# Fitting a minibinder to a Veillonella envelope stress protein

This site poses a mixed chemical problem: an exposed stretch of backbone offers hydrogen bonds, while the helices beside it present greasy side chains bordered by acidic ones. The target is an Asp23/Gls24 family envelope stress response protein from an unclassified Veillonella.

Target sequence: MEDNRFFEGLIQFDHSVYEMIATMTALETKGVAGMSTTFGDTVSSLFGRKNAMEGVKVQVLEDGSLQVALHIAVYYGYRVPDIALRLQERVKSALVSMADATVNSVDIYVQDIIFESTIS

Starting binder: RYVIRPRLEFLDPDEPAPALLVSGQPGLLSEAELERIRRIHDRIVARLSEFLGRPIRIVFEVVPEN

Folding the sequences together gives this model.
Amino acid sequence: MEDNRFFEGLIQFDHSVYEMIATMTALETKGVAGMSTTFGDTVSSLFGRKNAMEGVKVQVLEDGSLQVALHIAVYYGYRVPDIALRLQERVKSALVSMADATVNSVDIYVQDIIFESTIS
Amino acid sequence: RYVIRPRLEFLDPDEPAPALLVSGQPGLLSEAELERIRRIHDRIVARLSEFLGRPIRIVFEVVPEN
């Protein structure tokens, strides 16, 4: 039996399934402060924040593999290349293990830096 | 073409955890697809409800895509 992840192209997962997984993984990664809203499909208020999912875009290619773009904000003091590499690894691993996906690419765009709030 | 779309719902704290719900045209799903959706549901619900601090469910809808 050949690969049937997407069952002859008639039935496939909506990209928002994969976006839920990618967002959750990104928010769990050390140094990531949140998703940076710029574009993308909206799964409105999915995480109790209107823009929690807007920084993630997953495109399902014709062969069923995924192109993932993450637009994130990071906390001050973390090294962007290290966060980006860790995110690429973690997001790919999560999509494979949780959704049995094939990942074509994971692109990381750091668009904001967050300084922790000081209340004193 | 048909897609499987998730819809997340918050549950009341006293509400029992529901089984997987599939709506729209679930008869289009094979046994393998349904099992995959069940695994995804269980994994996401566990992780996401812990992350949000609230119980949730996810309804997977089989809908046409224009």

All structures and outcomes here are computed predictions, untested in the laboratory.

The binder's first strand pairs with the backbone of target Leu10, Gln12 and Asp14, while its helix covers target Phe13, Ile21, Met24 and Met98. Each mutant edits the best design so far and is compared with it.

## The start of the helix and the first strand

Problem: Could arginine 36 to phenylalanine, with glutamate 65 to tyrosine, boost affinity? Binder Arg36 rests on target Phe13; Glu65, in a loop, has no lasting target contact.

Solution: No, predicted binding stays about level, and neither edit is kept. Binder Phe36 touches target Ile11, Phe13 and Asp100, binder Phe10 reaches target Phe47, and Tyr65 remains unengaged. The added contacts bring no evident benefit.

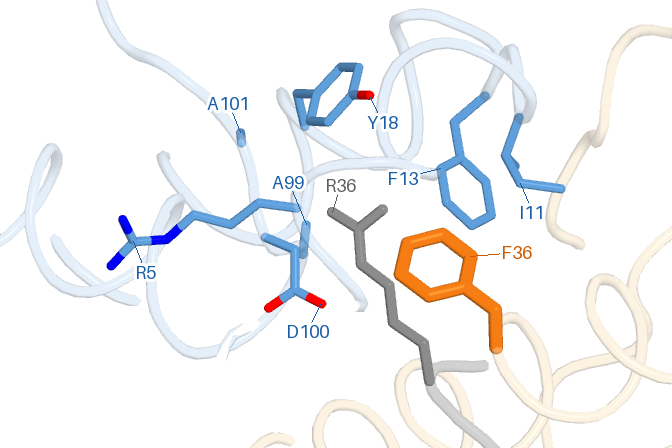
Arginine 36 to phenylalanine, with the old side chain gray, the new one orange, and target residues including Ile11, Phe13 and Asp100 blue. These views use one predicted model apiece and draw its polar contacts as dashes; only those that persist from model to model count as bonds in the text.

Problem: How do leucine 8 to isoleucine, in the first strand, and glutamate 65 to leucine look for binding? Neither original residue steadily touches the target.

Solution: Unremarkable, with modelled binding little changed, so the starting design stays. Binder Ile8 reaches target Met20, Leu65 finds no partner, and binder Glu33 leaves target Phe7. Small gains and losses may cancel.

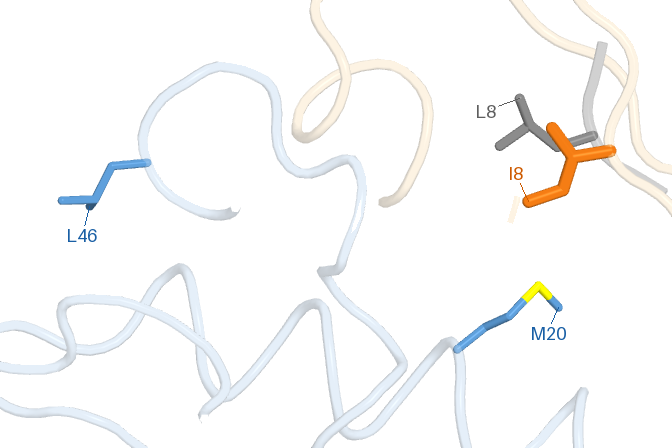
Leucine 8 to isoleucine, with target Met20 and Leu46.

Problem: Do leucine 8 to tyrosine and glutamate 33 to isoleucine damage binding? Binder Leu8 has no steady target partner; Glu33, early in the helix, lies against target Phe7.

Solution: They don't; predicted binding improves greatly, and both edits carry forward. Binder Tyr8 meets target Met20, Ile33 meets target Phe6, and Leu29 gains target Ile11. An aromatic ring against methionine is plausibly favorable, though this mutant cannot separate the two edits.

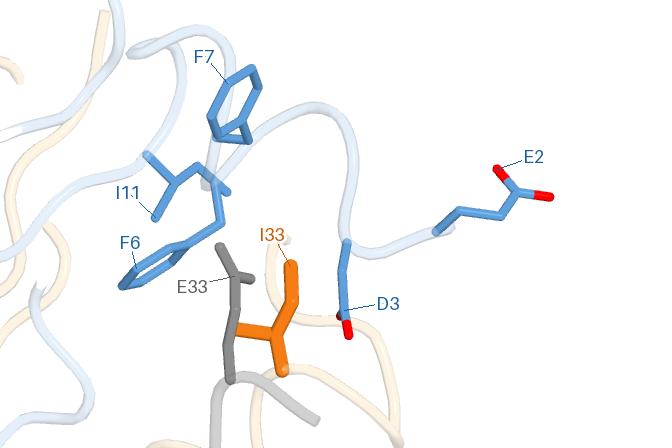
Glutamate 33 to isoleucine, with target Phe6, Phe7 and Ile11.

## The paired strand and the far half of the helix

Problem: Does valine 3 to arginine, with alanine 46 to aspartate, improve binding, or is it a liability? Binder Val3 touches target Asp14; Ala46, on the helix, makes no steady contact.

Solution: It is a major predicted liability and is dropped. The binder has no reliable placement, so contacts cannot explain the loss. Valine favors strands and alanine favors helices, so the replacements may unsettle the fold.

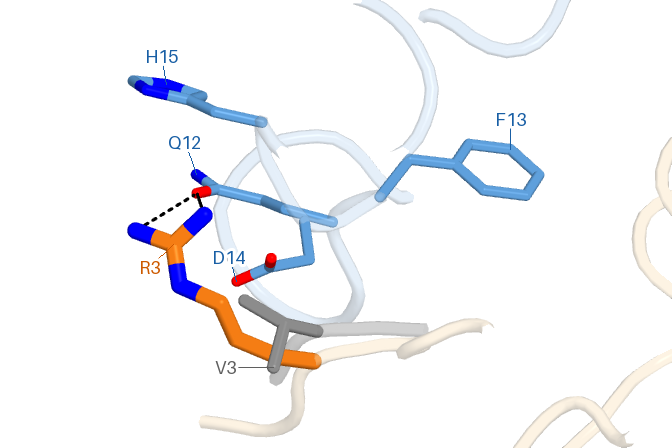
Valine 3 to arginine, with target Gln12, Asp14 and His15.

Problem: Could isoleucine 4 to valine, with isoleucine 44 to glutamate, strengthen binding? Binder Ile4 lies against target Ile11, Gln12 and Phe13; Ile44, mid-helix, touches target Ile21.

Solution: No, expected binding falls sharply, and the edits are discarded. The binder shifts. Its Val4 keeps the backbone pairing and target Phe13 but loses target Ile11, while Glu44 sits against target Met20 and Met98. A charge among greasy residues is probably costly, and the smaller valine may add to the loss.

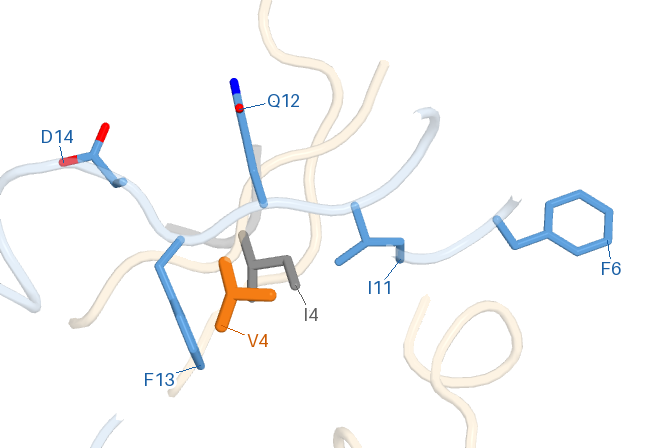
Isoleucine 4 to valine, with target Ile11, Gln12 and Phe13.

Problem: How do phenylalanine 51 to methionine and phenylalanine 60 to leucine look for binding? Binder Phe51, late in the helix, covers target Met24, Leu27 and Glu28; Phe60, on the second strand, meets target Phe13.

Solution: Poor; predicted binding deteriorates badly, and both rings stay. No dependable bound arrangement emerges. The replacements are still hydrophobic, suggesting that shape or size matters at one or both positions.

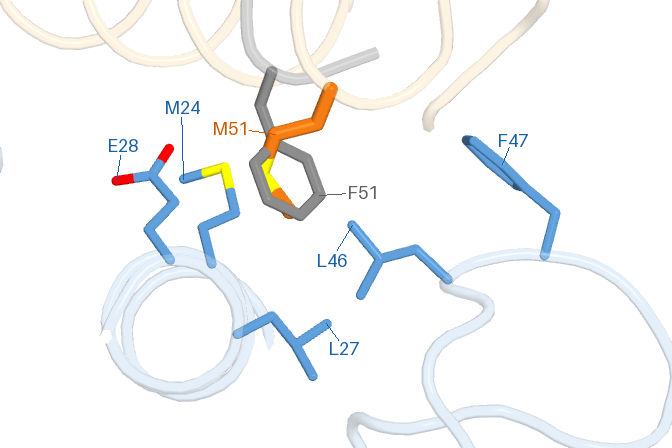
Phenylalanine 51 to methionine, with target Met24, Leu27 and Glu28.

Problem: Do arginine 1 to valine and phenylalanine 51 to tyrosine harm binding? The binder's terminal Arg1 hydrogen-bonds to the backbone of target Gly9; Phe51 spans target Met24, Leu27 and Glu28.

Solution: They do; computed binding suffers heavily, and neither is retained. Binder Val1 touches target Gln12, and Tyr51 keeps only target Leu27. The lost hydrogen bond, or a hydroxyl that fits poorly on this patch, could be responsible.

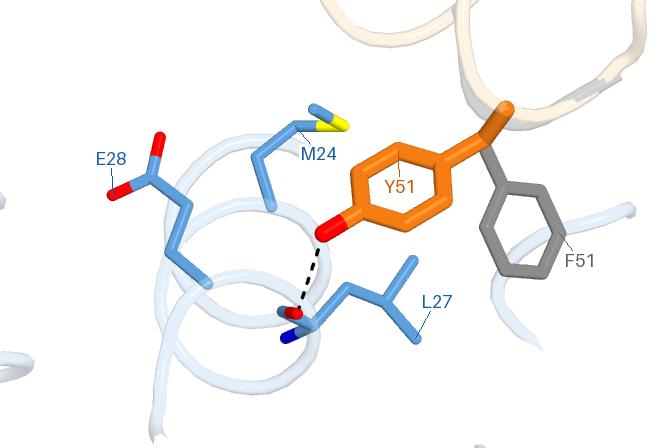
Phenylalanine 51 to tyrosine near target Met24, Leu27 and Glu28, with the old binder overlaid on the new pose.

## The helix arginines

Problem: Do arginine 36 to methionine and arginine 43 to leucine help or hinder? Binder Arg36 touches target Phe6. Arg43 hydrogen-bonds to the backbone of target Ser97, rests on target Met98 and forms a salt bridge with target Asp100.

Solution: They hinder predicted binding and are left behind. In a shifted pose, binder Met36 touches target Phe13, Met98, Ala99 and Asp100, while Leu43 keeps only target Met98. Making both positions greasy may leave this acidic border poorly matched.

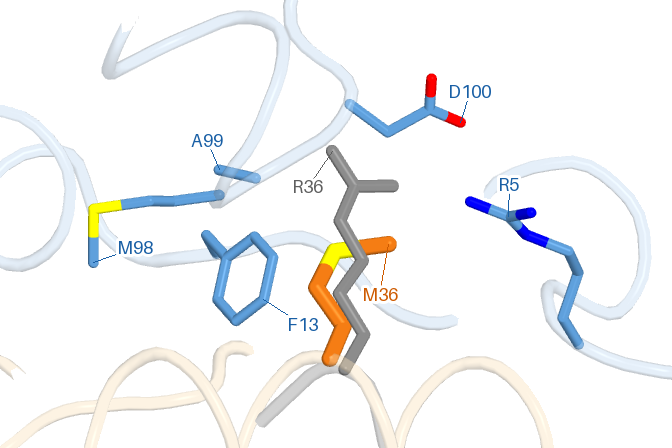
Arginine 36 to methionine near target Phe13, Met98 and Asp100, with the old binder overlaid on the new pose.

Problem: Could arginine 43 to glutamine, with leucine 48 to valine, raise affinity? Binder Arg43 engages target Ser97, Met98 and Asp100; Leu48, further along the helix, touches target Met20 and Met24.

Solution: No, binding is expected to stay roughly level, and the best design so far stands. Binder Val48 retains both methionines. Gln43 holds only target Met98, but binder Arg39 picks up the hydrogen bond to target Ser97, perhaps compensating. The salt bridge from position 43 appears dispensable here.

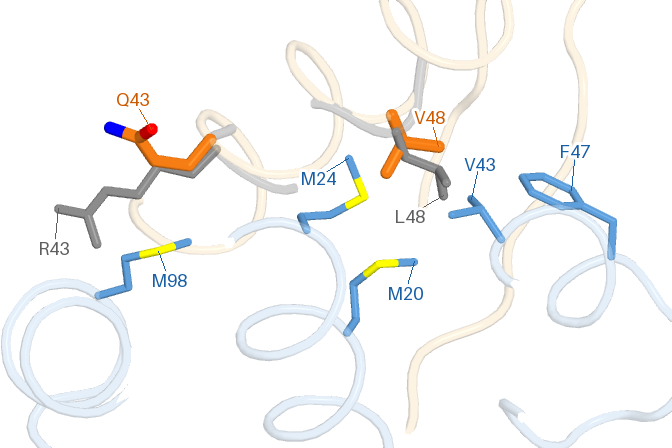
Leucine 48 to valine and arginine 43 to glutamine near target Met20, Met24 and Met98, with the old binder overlaid on the new pose.

Problem: How do arginine 36 to tyrosine and arginine 47 to glutamine look for binding? Binder Arg36 touches target Phe6; Arg47 lies across target Met24 and Met98 and pairs with target Glu28.

Solution: Poor; modelled binding drops steeply, with no trustworthy placement, and both arginines stay. Glutamine lacks arginine's reach and charge, which may matter at position 47, although the tyrosine could also contribute.

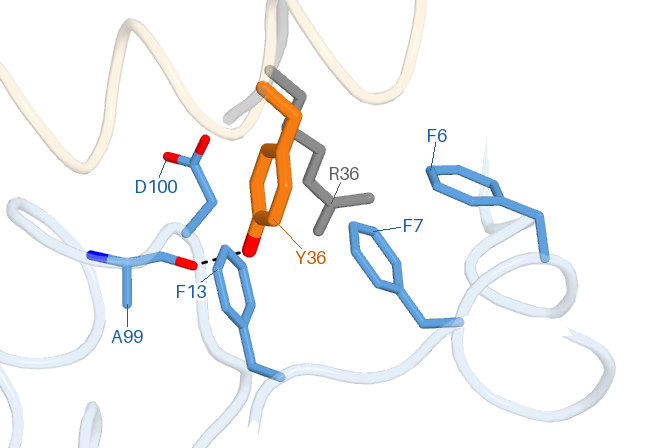
Arginine 36 to tyrosine, with target Phe6, Phe13 and Asp100.

## Around the target's Phe13

Problem: Do isoleucine 4 to glutamate and phenylalanine 60 to alanine weaken binding? Both binder residues touch target Phe13, and Ile4 also pairs with the backbone of target Gln12 and Asp14.

Solution: They do; predicted binding suffers severely, and the mutant is set aside. No convincing complex emerges. Adding a charge and removing a ring probably strips target Phe13 of its nonpolar surroundings.

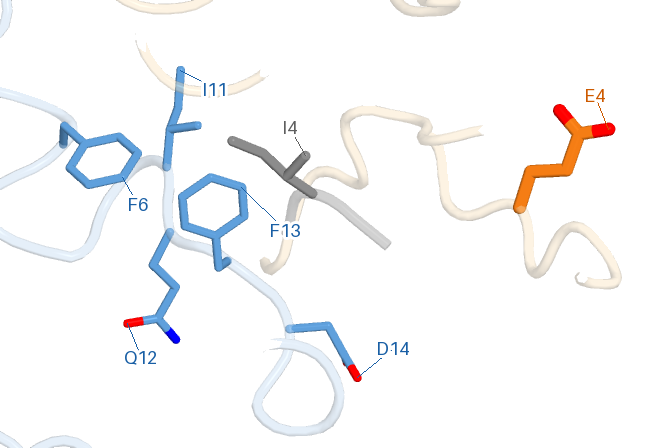
Isoleucine 4 to glutamate near target Ile11, Phe13 and Asp14, with the mutant overlaid on the earlier pose.

Problem: Does tyrosine 8 to tryptophan, with phenylalanine 60 to tyrosine, improve binding, or is it a liability? Binder Tyr8 rests on target Met20, and Phe60 on target Phe13.

Solution: It is a large predicted liability and is not adopted. Binder Trp8 still reaches target Met20, but Tyr60 only grazes target Phe13. Aromatic character alone seems insufficient: the extra bulk, the added hydroxyl or both may spoil the fit.

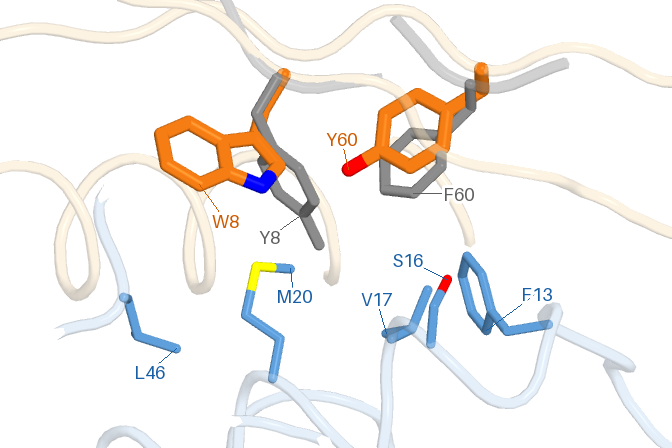
Tyrosine 8 to tryptophan and phenylalanine 60 to tyrosine, with target Phe13, Val17 and Met20.

Problem: Could isoleucine 33 to glutamate, with isoleucine 37 to leucine, boost affinity? On the binder's helix, Ile33 touches target Phe6 and Ile37 just brushes target Phe13.

Solution: Yes, predicted binding improves, and both edits carry forward. Binder Leu37 settles against target Phe13, the restored Glu33 meets target Gly9 and Ile11, and Arg36 hydrogen-bonds to the backbone of target Gly9. Binder Tyr2 loses its backbone pairing, however. Leucine's different branching may suit the target ring, though neither edit is tested alone.

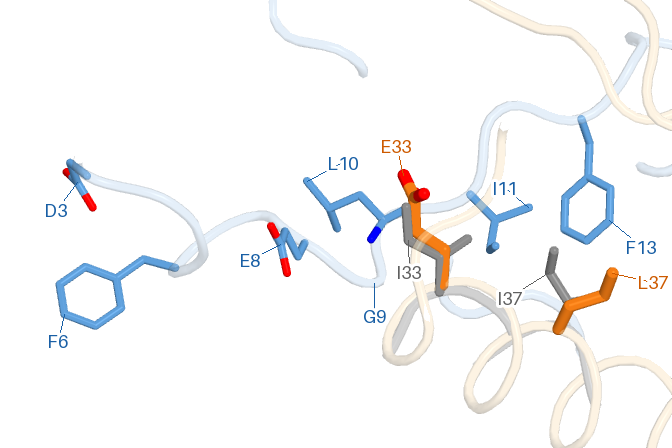
Isoleucine 33 to glutamate and isoleucine 37 to leucine, with target Gly9, Ile11 and Phe13.

Problem: How do isoleucine 4 to valine and arginine 43 to methionine look for binding? Binder Ile4 touches target Ile11 and Phe13; Arg43 engages target Ser97, Met98 and Asp100.

Solution: Poor; computed binding deteriorates greatly, the placement is uncertain, and the edits are dropped. Both mutants containing Val4 fare badly, hinting that isoleucine's extra carbon matters, but each carries another edit that could be responsible.

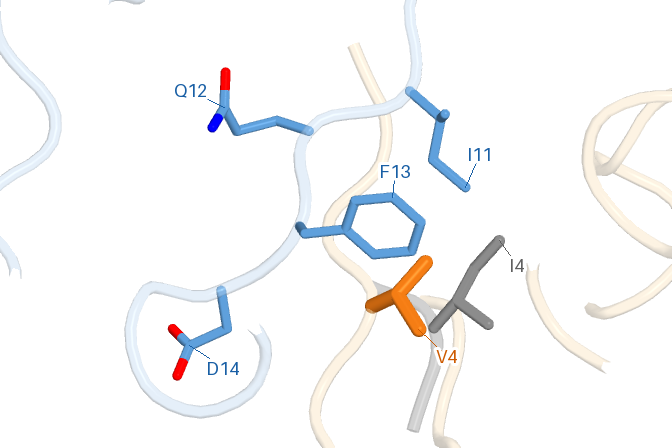
Isoleucine 4 to valine, with target Ile11, Phe13 and Asp14.

Problem: Do valine 3 to serine and phenylalanine 60 to alanine damage binding? Binder Val3 lies against target Asp14, and Phe60 against target Phe13.

Solution: They do; expected binding is far weaker, and neither is kept. Without a reliable pose, the cause is conjecture: serine may loosen the strand, and alanine may leave a cavity.

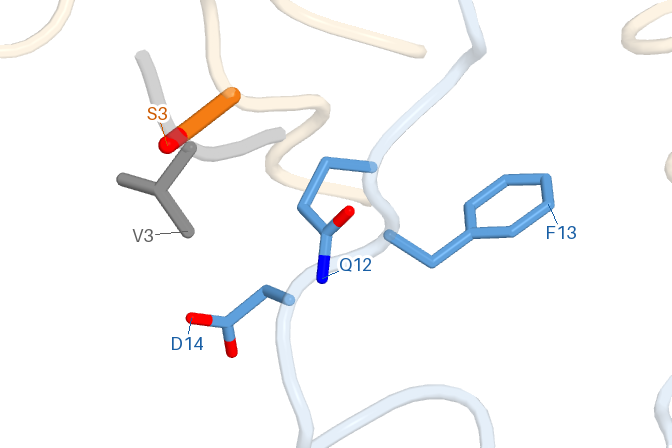
Valine 3 to serine, with target Gln12, Phe13 and Asp14.

Problem: Are isoleucine 4 to tryptophan and arginine 5 to tyrosine an improvement or a liability? Binder Ile4 pairs with the target backbone and touches target Ile11 and Phe13; its strand neighbor Arg5 touches target Asp14.

Solution: They are a serious predicted liability and are discarded. The binder moves and position 4 loses its backbone pairing. Its Trp4 only skims target Tyr18 and Ala99, while Tyr5 lands on target Val60. Tryptophan may be too large for the space isoleucine fills.

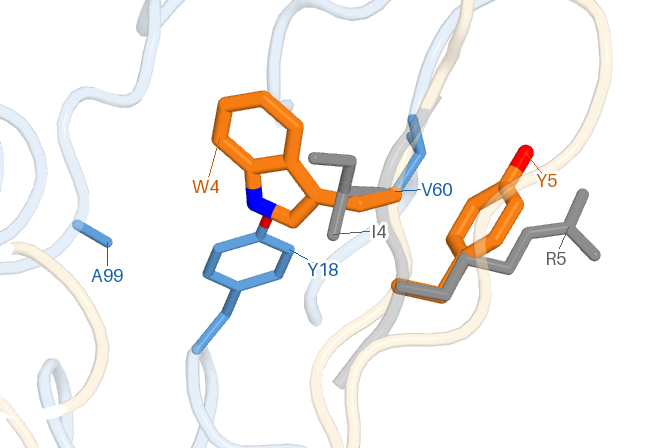
Isoleucine 4 to tryptophan and arginine 5 to tyrosine near target Tyr18, Val60 and Ala99, with the old binder overlaid on the new pose.

## The whole interface

The best design overall is predicted to bind far better than the start. With position 33 back to glutamate, its net edits are leucine 8 to tyrosine and isoleucine 37 to leucine.

Final binder: RYVIRPRYEFLDPDEPAPALLVSGQPGLLSEAELERLRRIHDRIVARLSEFLGRPIRIVFEVVPEN

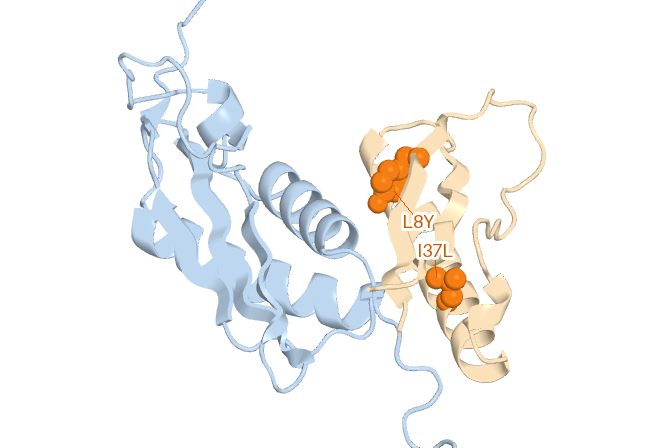
The final complex, with the target pale blue, the binder pale orange, and side chains that differ from the start as orange spheres.

The predictions favor a binder that pairs its Ile4 backbone with target Gln12 and Asp14 and surrounds target Phe13 with nonpolar side chains: Ile4, Leu37, Ile40 and Phe60. Along the target's helices, they favor binder Tyr8 against target Met20, aliphatic residues at 44 and 48, and Phe51 over target Met24 and Leu27. At the acidic border, binder Arg47 pairs with target Glu28, and Arg36 and Arg43 with target Asp100. Phenylalanine at 36, glutamine at 43 and valine at 48 appear tolerated in earlier designs.

Because the edits come in pairs, the warnings are tentative. The predictions disfavor charge at binder positions 4 and 44, resizing Ile4, replacing Val3, exchanging Phe51 or Phe60 even for similar residues, and removing two interface arginines from the helix at once.